The target is a CopC domain-containing protein from the Terrabacteria group.

Target sequence: MWLGLTPPAGAHAFLSGSDPAPEAVLDDLPGAVRLSFSEPVEVNASLFKVYPLAADDDLLRLKAAAGQLVSRVLRQRGDEDQRADAGVAADRGASSEIQILLKEGLAPGPYVVMWRVLSVDTHVTEGFFVFIVQPAGEE

Starting antibody Fv, with heavy (H:) and light (L:) chains each numbered sequentially: VH: EVQLQQSGAELVKPGASVKLSCTASGFTITTHFIHWVKQRPEQGLEWIGRIHLELDFIKYDPKFQGKATITADTSSNSAYLQLSSLTSEDTAVYYCSRTGDTGALVYWGQGTLVTVSA VL: DIQMTQSPSSLSASLGGKVTITCKASQDIRRSLAWYQHKPGKGPRLLIHYASTLEPGIPSRFSGSGSGRDYSFSISNLEPEDIATYYCLQGRGTSTFGGGTKLEIK

The two are predicted to dock like this:
């Protein structure tokens, strides 16, 4: 079974699973984003953010816009008011499972999940994915 | 030409504190892990801890919690090791080291001898 | 906390011979292990990282292997410059040195 393949020889942490899945289209906004990594990451030395994106029906343009936003804001401090997330659920030390809490009252539309993680073997990796929350048709 | 220059030997009394420095050249201290290592001839090498200032990350071996304090200062491009409540067990050579791209300890300072004597 | 058991604590071998040193971790360290050479009056020197990868400039007569909890380090074609103390260092979470191996050439 190829799906259970262990990570390549290397200490890098990479995304091994998430909820929502990358590029997921959801009917309802989730309360949290859950990320699973191939290696434990040092939570207090890692960055996890969720940002809203401008609406765009073209997925490729949406992903390109997400990548440009990540480049500008991933390491920016003091951006709490611009983010859709309320931070990582209380966890200290190292974990391979991360829960990013989302703010209440978020609008439907696309969002980018982004990270820079420090693995327990002291390697830094970055990544992002988008997900889309469709309008509910109701206020 | 990554280099780490450590401060000179220290002769100190029991119960006092000492602060050792490790000054970087050829790189910016804030962007890399700096580790501290204790070397006693009969006890071998002991890892004390590490700091990465940009990541806001410090980790210690539990044996050095409360004994060692690791800091770094961007303006002097230096890392520091403070040892408190000194005893004869703290007599050692102390090394600072910077990681390479793989996370292993590639660059080493020349070491600082600390001697704790009444 | 991860304990590292390094064996033997000392050994003596002939020029041109081969020696093998082992480190055993108290838990899986996923090949996050390096080998260092330490000579008196000098800082340690990195030889091997990630269990088996030779550092640039290190002779190929040095080698490392292992996975999980069990790791080995070997020096073949021993030369006089190899007289030193050798250490493993695990880098998963905190870091822990092995107890060291003093190598003498008779």
């Amino acid at each position: 079974m190829w799906l259970g393949l262990t990570p390549p020889a290397g200490a890098h942490a990479f995304l091994s699973g998430s909820d929502p899945a990358p590029e997921a289209v959801l009917d309802d906004l989730p309360g949290a984003v859950r990320l699973s990594f191939s290696e434990p990451v040092e939570v207090n030395a890692s960055l996890f953010k969720v940002y809203p994106l401008a609406a765009d029906d073209d997925l490729l343009r949406l992903k390109a816009a997400a990548g440009q936003l990540v480049s500008r804001v991933l390491r920016q401090r003091g951006d709490e008011d611009q983010r859709a997330d309320a931070g990582v659920a209380a966890d200290r030390g190292a974990s391979s499972e991360i829960q990013i809490l989302l703010k209440e009252g978020l609008a439907p539309g696309p969002y980018v999940v982004m990270w820079r993680v420090l693995s327990v073997d002291t390697h830094v990796t970055e990544g992002f994915f988008v997900f889309i929350v469709q309008p509910a048709g109701e206020e | 030409e990554v280099q780490l220059q450590q401060s000179g030997a220290e002769l100190v009394k029991p119960g006092a504190s000492v602060k050792l420095s490790c000054t970087a050249s050829g790189f910016t201290i804030t962007t890399h892990f700096i580790h501290w290592v204790k070397q006693r001839p009969e006890q071998g090498l002991e890892w004390i801890g590490r700091i990465h200032l940009e990541l806001d990350f410090i980790k210690y071996d539990p044996k050095f919690q409360g004994k060692a304090t690791i800091t770094a200062d961007t303006s002097s491009n230096s890392a520091y090791l403070q040892l408190s409540s000194l005893t004869s067990e703290d007599t050692a050579v102390y090394y600072c080291s910077r990681t390479g791209d793989t996370g292993a300890l590639v660059y080493w300072g020349q070491g600082t001898l600390v001697t704790v004597s009444a | 906390d991860i304990q590292m058991t390094q064996s033997p604590s000392s050994l003596s071998a002939s020029l041109g011979g081969k020696v093998t040193i082992t480190c055993k971790a108290s838990q899986d360290i996923r090949r996050s292990l390096a080998w260092y050479q330490h000579k008196p009056g000098k800082g340690p020197r990195l030889l091997i990282h990630y269990a088996s990868t030779l550092e640039p400039g290190i002779p190929s007569r040095f080698s490392g292997s292992g996975s999980g909890r069990d790791y080995s380090f070997s020096i073949s074609n021993l030369e006089p410059e190899d007289i030193a103390t050798y250490y493993c260092l695990q880098g998963r979470g905190t870091s822990t040195f092995g107890g060291g191996t003093k190598l003498e050439i008779k």

All structures and binding outcomes here are computed rather than measured.

The first variant combines H:F33L and H:T102N. In the starting design, our initial baseline, H:Phe33 rests against target Leu118 and Thr122, while the backbone of H:Thr102 hydrogen-bonds to target His123. The result is a large predicted loss. No reliable pose emerges, but leucine may cover the target less well than a broad ring.

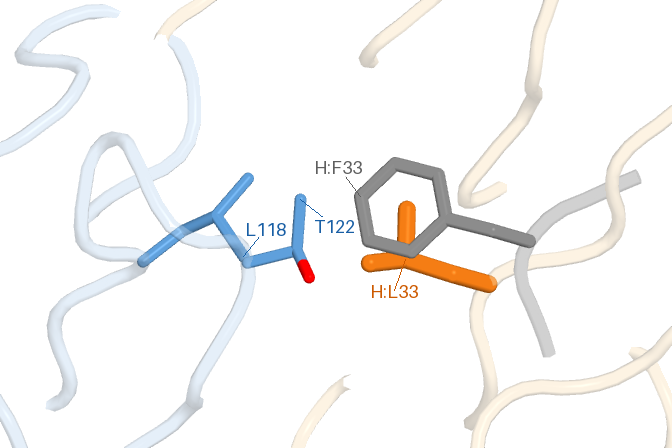
H:F33L beside target Leu118 and Thr122, with the old side chain in gray, the new one in orange and target residues in blue. Throughout, dashed lines are the polar contacts of just the one model drawn; the text goes by what most predictions agree on, which may be fewer bonds.

Next come H:D56E and H:D101G. H:Asp56 has no lasting contact with the target, and H:Asp101 only grazes target His123. This variant ranks worse. Its pose is uncertain, and such sparse contacts do not explain the drop.

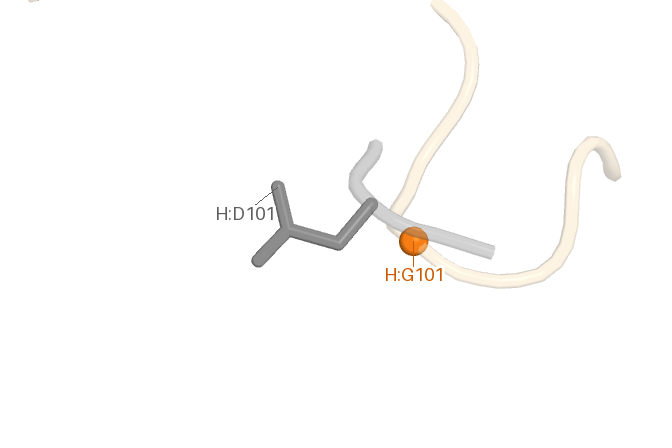
H:D101G, with no target residue close enough to draw.

H:T102H and L:G93P alter two residues that hydrogen-bond through their backbones, to target His123 and Val120 respectively. Predicted binding is much weaker, with no dependable pose. Proline restricts the backbone and lacks an amide hydrogen, so it may disrupt the pairing with Val120, though the histidine could also contribute.

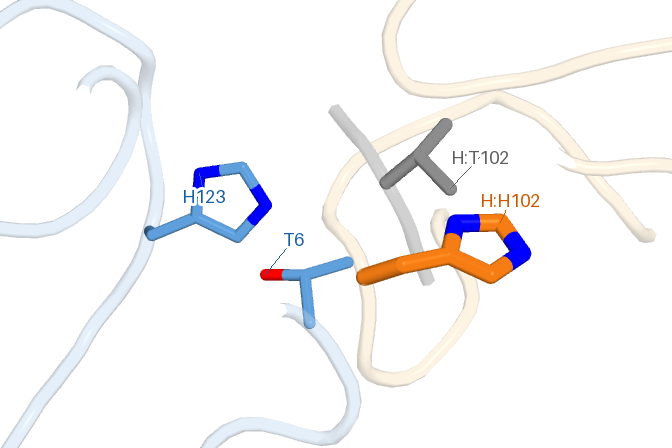
H:T102H with target Thr6 and His123.

L:R92Y replaces an arginine that forms salt bridges with target Glu39 and Asp121 and leans on target Val120. Predicted binding is essentially unchanged, so the baseline stays. Tyrosine keeps the Val120 contact without the bridges. Elsewhere, H:Leu55 reaches target Val124, while H:Arg50 loses target Thr122 and L:Ser32 loses its hydrogen bond to Asp121. The bridges seem dispensable, perhaps because nonpolar packing compensates.

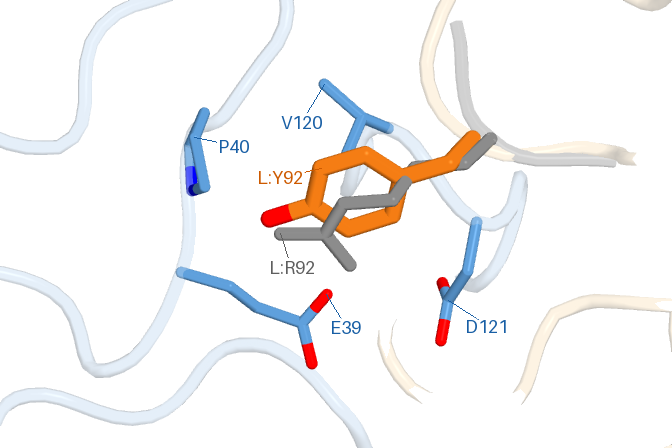
L:R92Y with target Glu39, Pro40, Val120 and Asp121.

L:R92E reverses the charge of that same arginine, while H:F33Q removes the ring lying on target Leu118 and Thr122. The pair ranks far worse and cannot be placed reliably. Glutamate probably repels target Glu39 and Asp121, and polar glutamine is a poor partner for Leu118, but their effects cannot be separated.

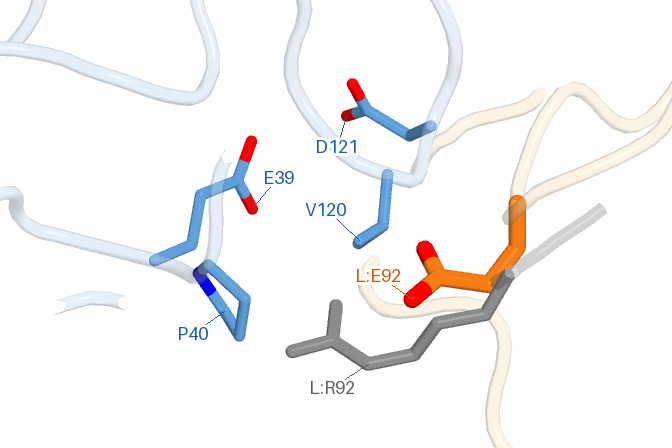
L:R92E with target Glu39, Pro40, Val120 and Asp121.

L:R30N changes the other arginine that makes a salt bridge with target Glu39. It ranks about level with the baseline and is not kept. Asparagine hydrogen-bonds to Glu39, while L:Tyr50 loses its bond to the backbone of target Gly10. A neutral polar partner for Glu39 appears adequate here.

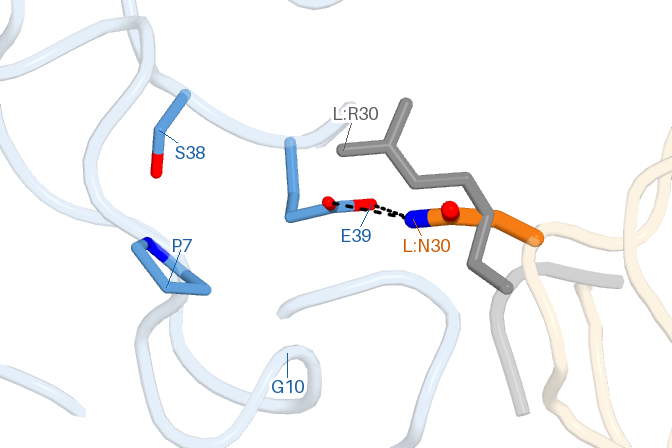
L:R30N with target Pro7, Gly10, Ser38 and Glu39.

Another variant pairs L:Y50F with L:R92K. L:Tyr50 lies against target Ala9 and Gly10 and hydrogen-bonds to the latter's backbone, while L:Arg92 bridges target Glu39 and Asp121. Together the mutations are predicted to weaken binding greatly. Without a trustworthy pose, we can only suspect the missing hydroxyl, or lysine's inability to copy arginine's fan of hydrogen bonds.

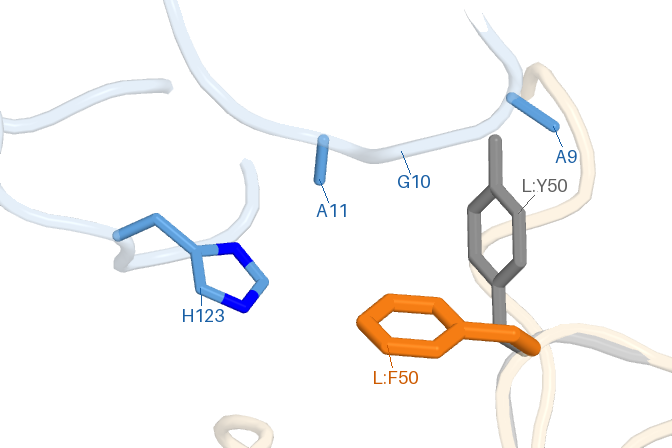
L:Y50F laid onto the baseline pose, with target Ala9, Gly10, Ala11 and His123.

H:F57V shrinks a side chain that covers target Glu42, Ala45 and Leu118, and L:G91Y enlarges a residue that just brushes target Val120 and Asp121. Predicted binding is weaker, and the pose is unresolved. Valine may leave a gap, tyrosine may crowd its neighbors, or both.

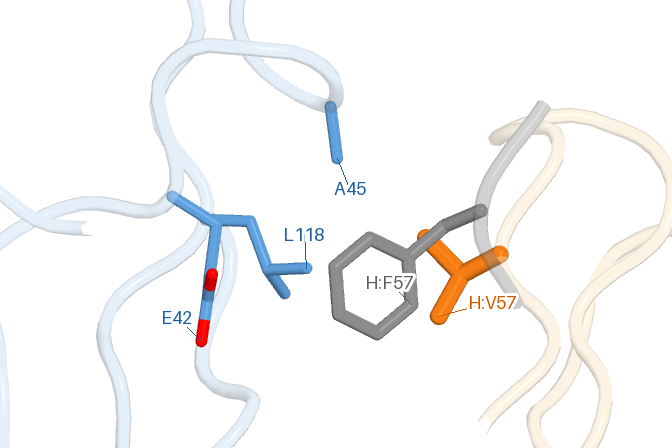
H:F57V with target Glu42, Ala45 and Leu118.

H:G103L and L:G93S give side chains to two glycines. The former skims target Thr122 and His123, and the latter bonds backbone to backbone with target Val120. A large predicted loss follows, with no convincing pose. Branched leucine may fit poorly, or the light-chain loop may need a shape that glycine adopts more easily than serine.

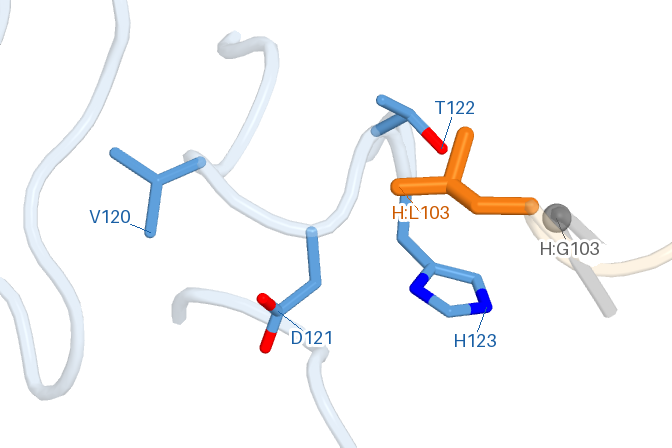
H:G103L laid onto the baseline pose, with target Val120, Asp121, Thr122 and His123.

L:R92Y returns, now with L:G91N. The arginine holds salt bridges to target Glu39 and Asp121, whereas the glycine hardly reaches target Val120 and Asp121. This variant ranks better and becomes the baseline. L:Asn91 hydrogen-bonds to target Thr122 and the backbone of Asp121, L:Tyr92 rests on Val120, and L:Tyr50 picks up target Ala11. The L:Arg30 bridge to Glu39 and the L:Ser32 bond to Asp121 disappear. Since L:R92Y alone makes little difference, the asparagine's bonds probably supply the gain, possibly with help from the tyrosine.

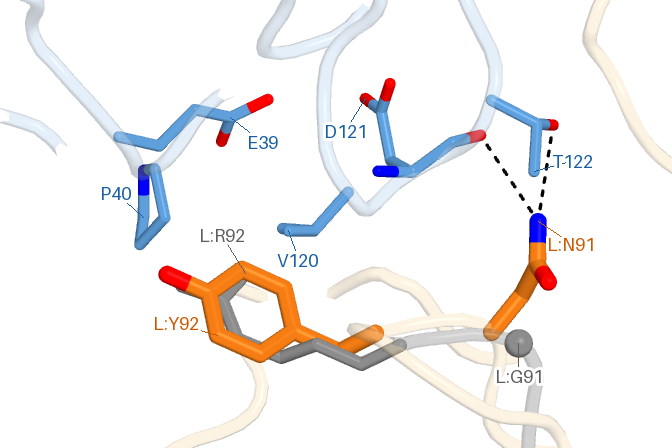
L:R92Y and L:G91N with target Glu39, Pro40, Val120, Asp121 and Thr122.

On this baseline, H:G103K replaces the glycine at the edge of target Thr122 and His123. The mutation is predicted to strengthen binding and is carried forward. Lysine settles against both residues with no salt bridge, which suggests that its long, flexible chain helps by filling space.

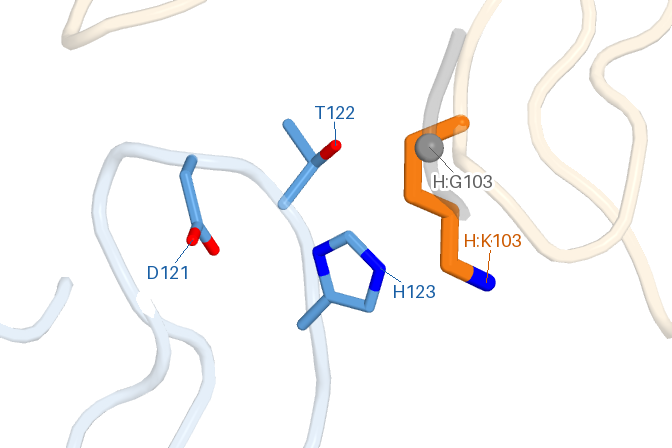
H:G103K with target Asp121, Thr122 and His123.

H:T102E arrives with L:T94V. By now H:Thr102 makes only glancing contact with target His123, and L:Thr94 has no consistent target partner. The pair brings a predicted gain and joins the baseline. Glutamate still only grazes His123 and valine makes no stable contact, so the contacts leave this gain unexplained.

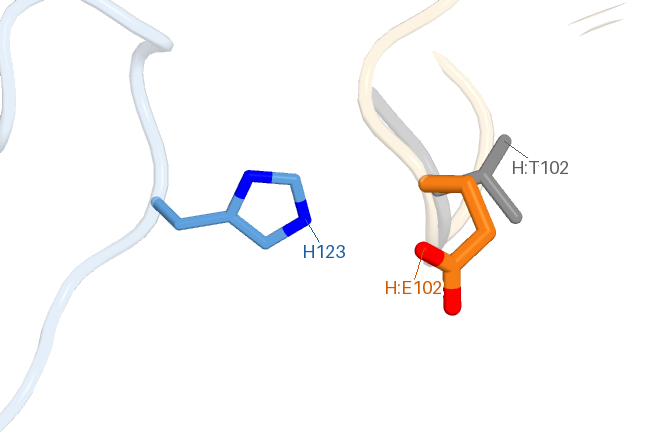
H:T102E with target His123.

H:F33Y adds a hydroxyl to the ring on target Leu118 and Thr122, while H:E102V replaces the glutamate brushing target His123. The combination is predicted to diminish binding sharply and is dropped. No pose is reliable. The hydroxyl may lack room, though losing the glutamate could matter too.

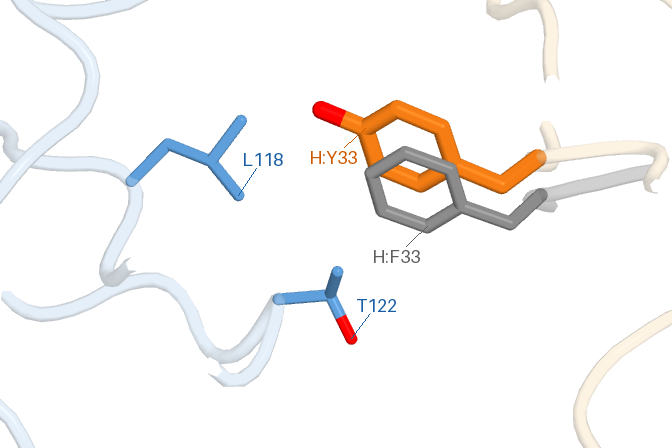
H:F33Y laid onto the baseline pose, with target Leu118 and Thr122.

H:D101N neutralizes an aspartate that lightly touches target His123, and L:Y92R restores arginine where tyrosine now lies against target Glu39 and Val120. This ranks far worse, leaving the baseline in place. H:Asn101 stays marginal, and the arginine bridges to Glu39 and meets Val120. L:Tyr50 gains contact with target Ala9, but L:Asn91 loses its hydrogen bond to target Thr122. Arginine may suit the neighboring asparagine less well than tyrosine does, although the heavy-chain mutation could also be responsible.

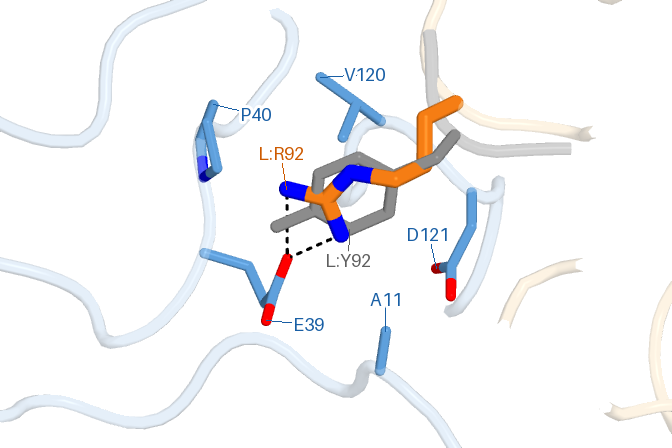
L:Y92R with target Ala11, Glu39, Pro40, Val120 and Asp121.

H:F33I and H:L55G trim two side chains that press on target Leu118, with H:Phe33 also meeting target Thr122. Predicted binding is far weaker, and neither mutation is kept. The pose shifts, isoleucine scarcely reaches Thr122, and glycine holds no steady contact. H:His52 now meets Leu118, apparently too little to replace the lost hydrophobic cover.

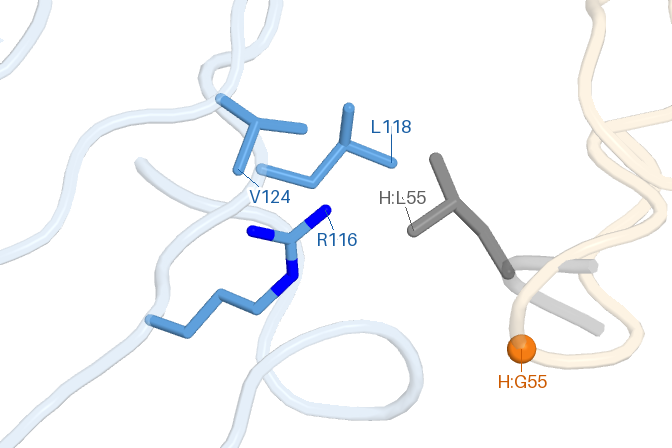
H:L55G with target Arg116, Leu118 and Val124.

The best design overall carries H:T102E, H:G103K, L:G91N, L:R92Y and L:T94V. It ranks far better than the start, and its interface is predicted with confidence.

Final sequence: VH: EVQLQQSGAELVKPGASVKLSCTASGFTITTHFIHWVKQRPEQGLEWIGRIHLELDFIKYDPKFQGKATITADTSSNSAYLQLSSLTSEDTAVYYCSRTGDEKALVYWGQGTLVTVSA VL: DIQMTQSPSSLSASLGGKVTITCKASQDIRRSLAWYQHKPGKGPRLLIHYASTLEPGIPSRFSGSGSGRDYSFSISNLEPEDIATYYCLQNYGVSTFGGGTKLEIK

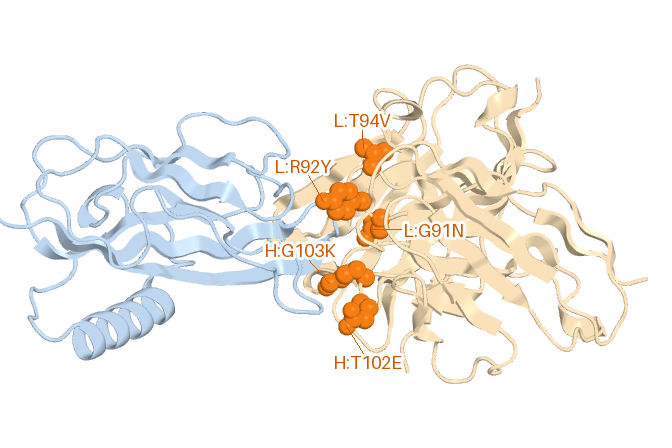
The whole final complex, with the target in pale blue, the binder in pale orange and side chains that differ from the start as orange spheres.

For this target, the predictions favor hydrophobic cover over its Leu118, supplied by H:Phe33, H:Leu55 and H:Phe57. They also favor a close fit along the target stretch from Val120 to His123: a small hydrogen-bonding amide at L:Asn91, an aromatic neighbor at L:Tyr92, backbone pairing at L:Gly93, and long side chains for packing at H:Lys103 and H:Arg50. H:Lys59 and L:Arg30 offer positive charges to target Glu42 and Glu39 respectively, although asparagine does about as well as L:Arg30 in the starting design. H:Glu102 and L:Val94 are favored as a pair, for unclear reasons.

The predictions argue against replacing H:Phe33 or L:Gly93, shrinking the side chains around target Leu118, or facing target Glu39 and Asp121 with another acid. Each of these warnings comes from paired mutations, so the cost of any one change remains uncertain.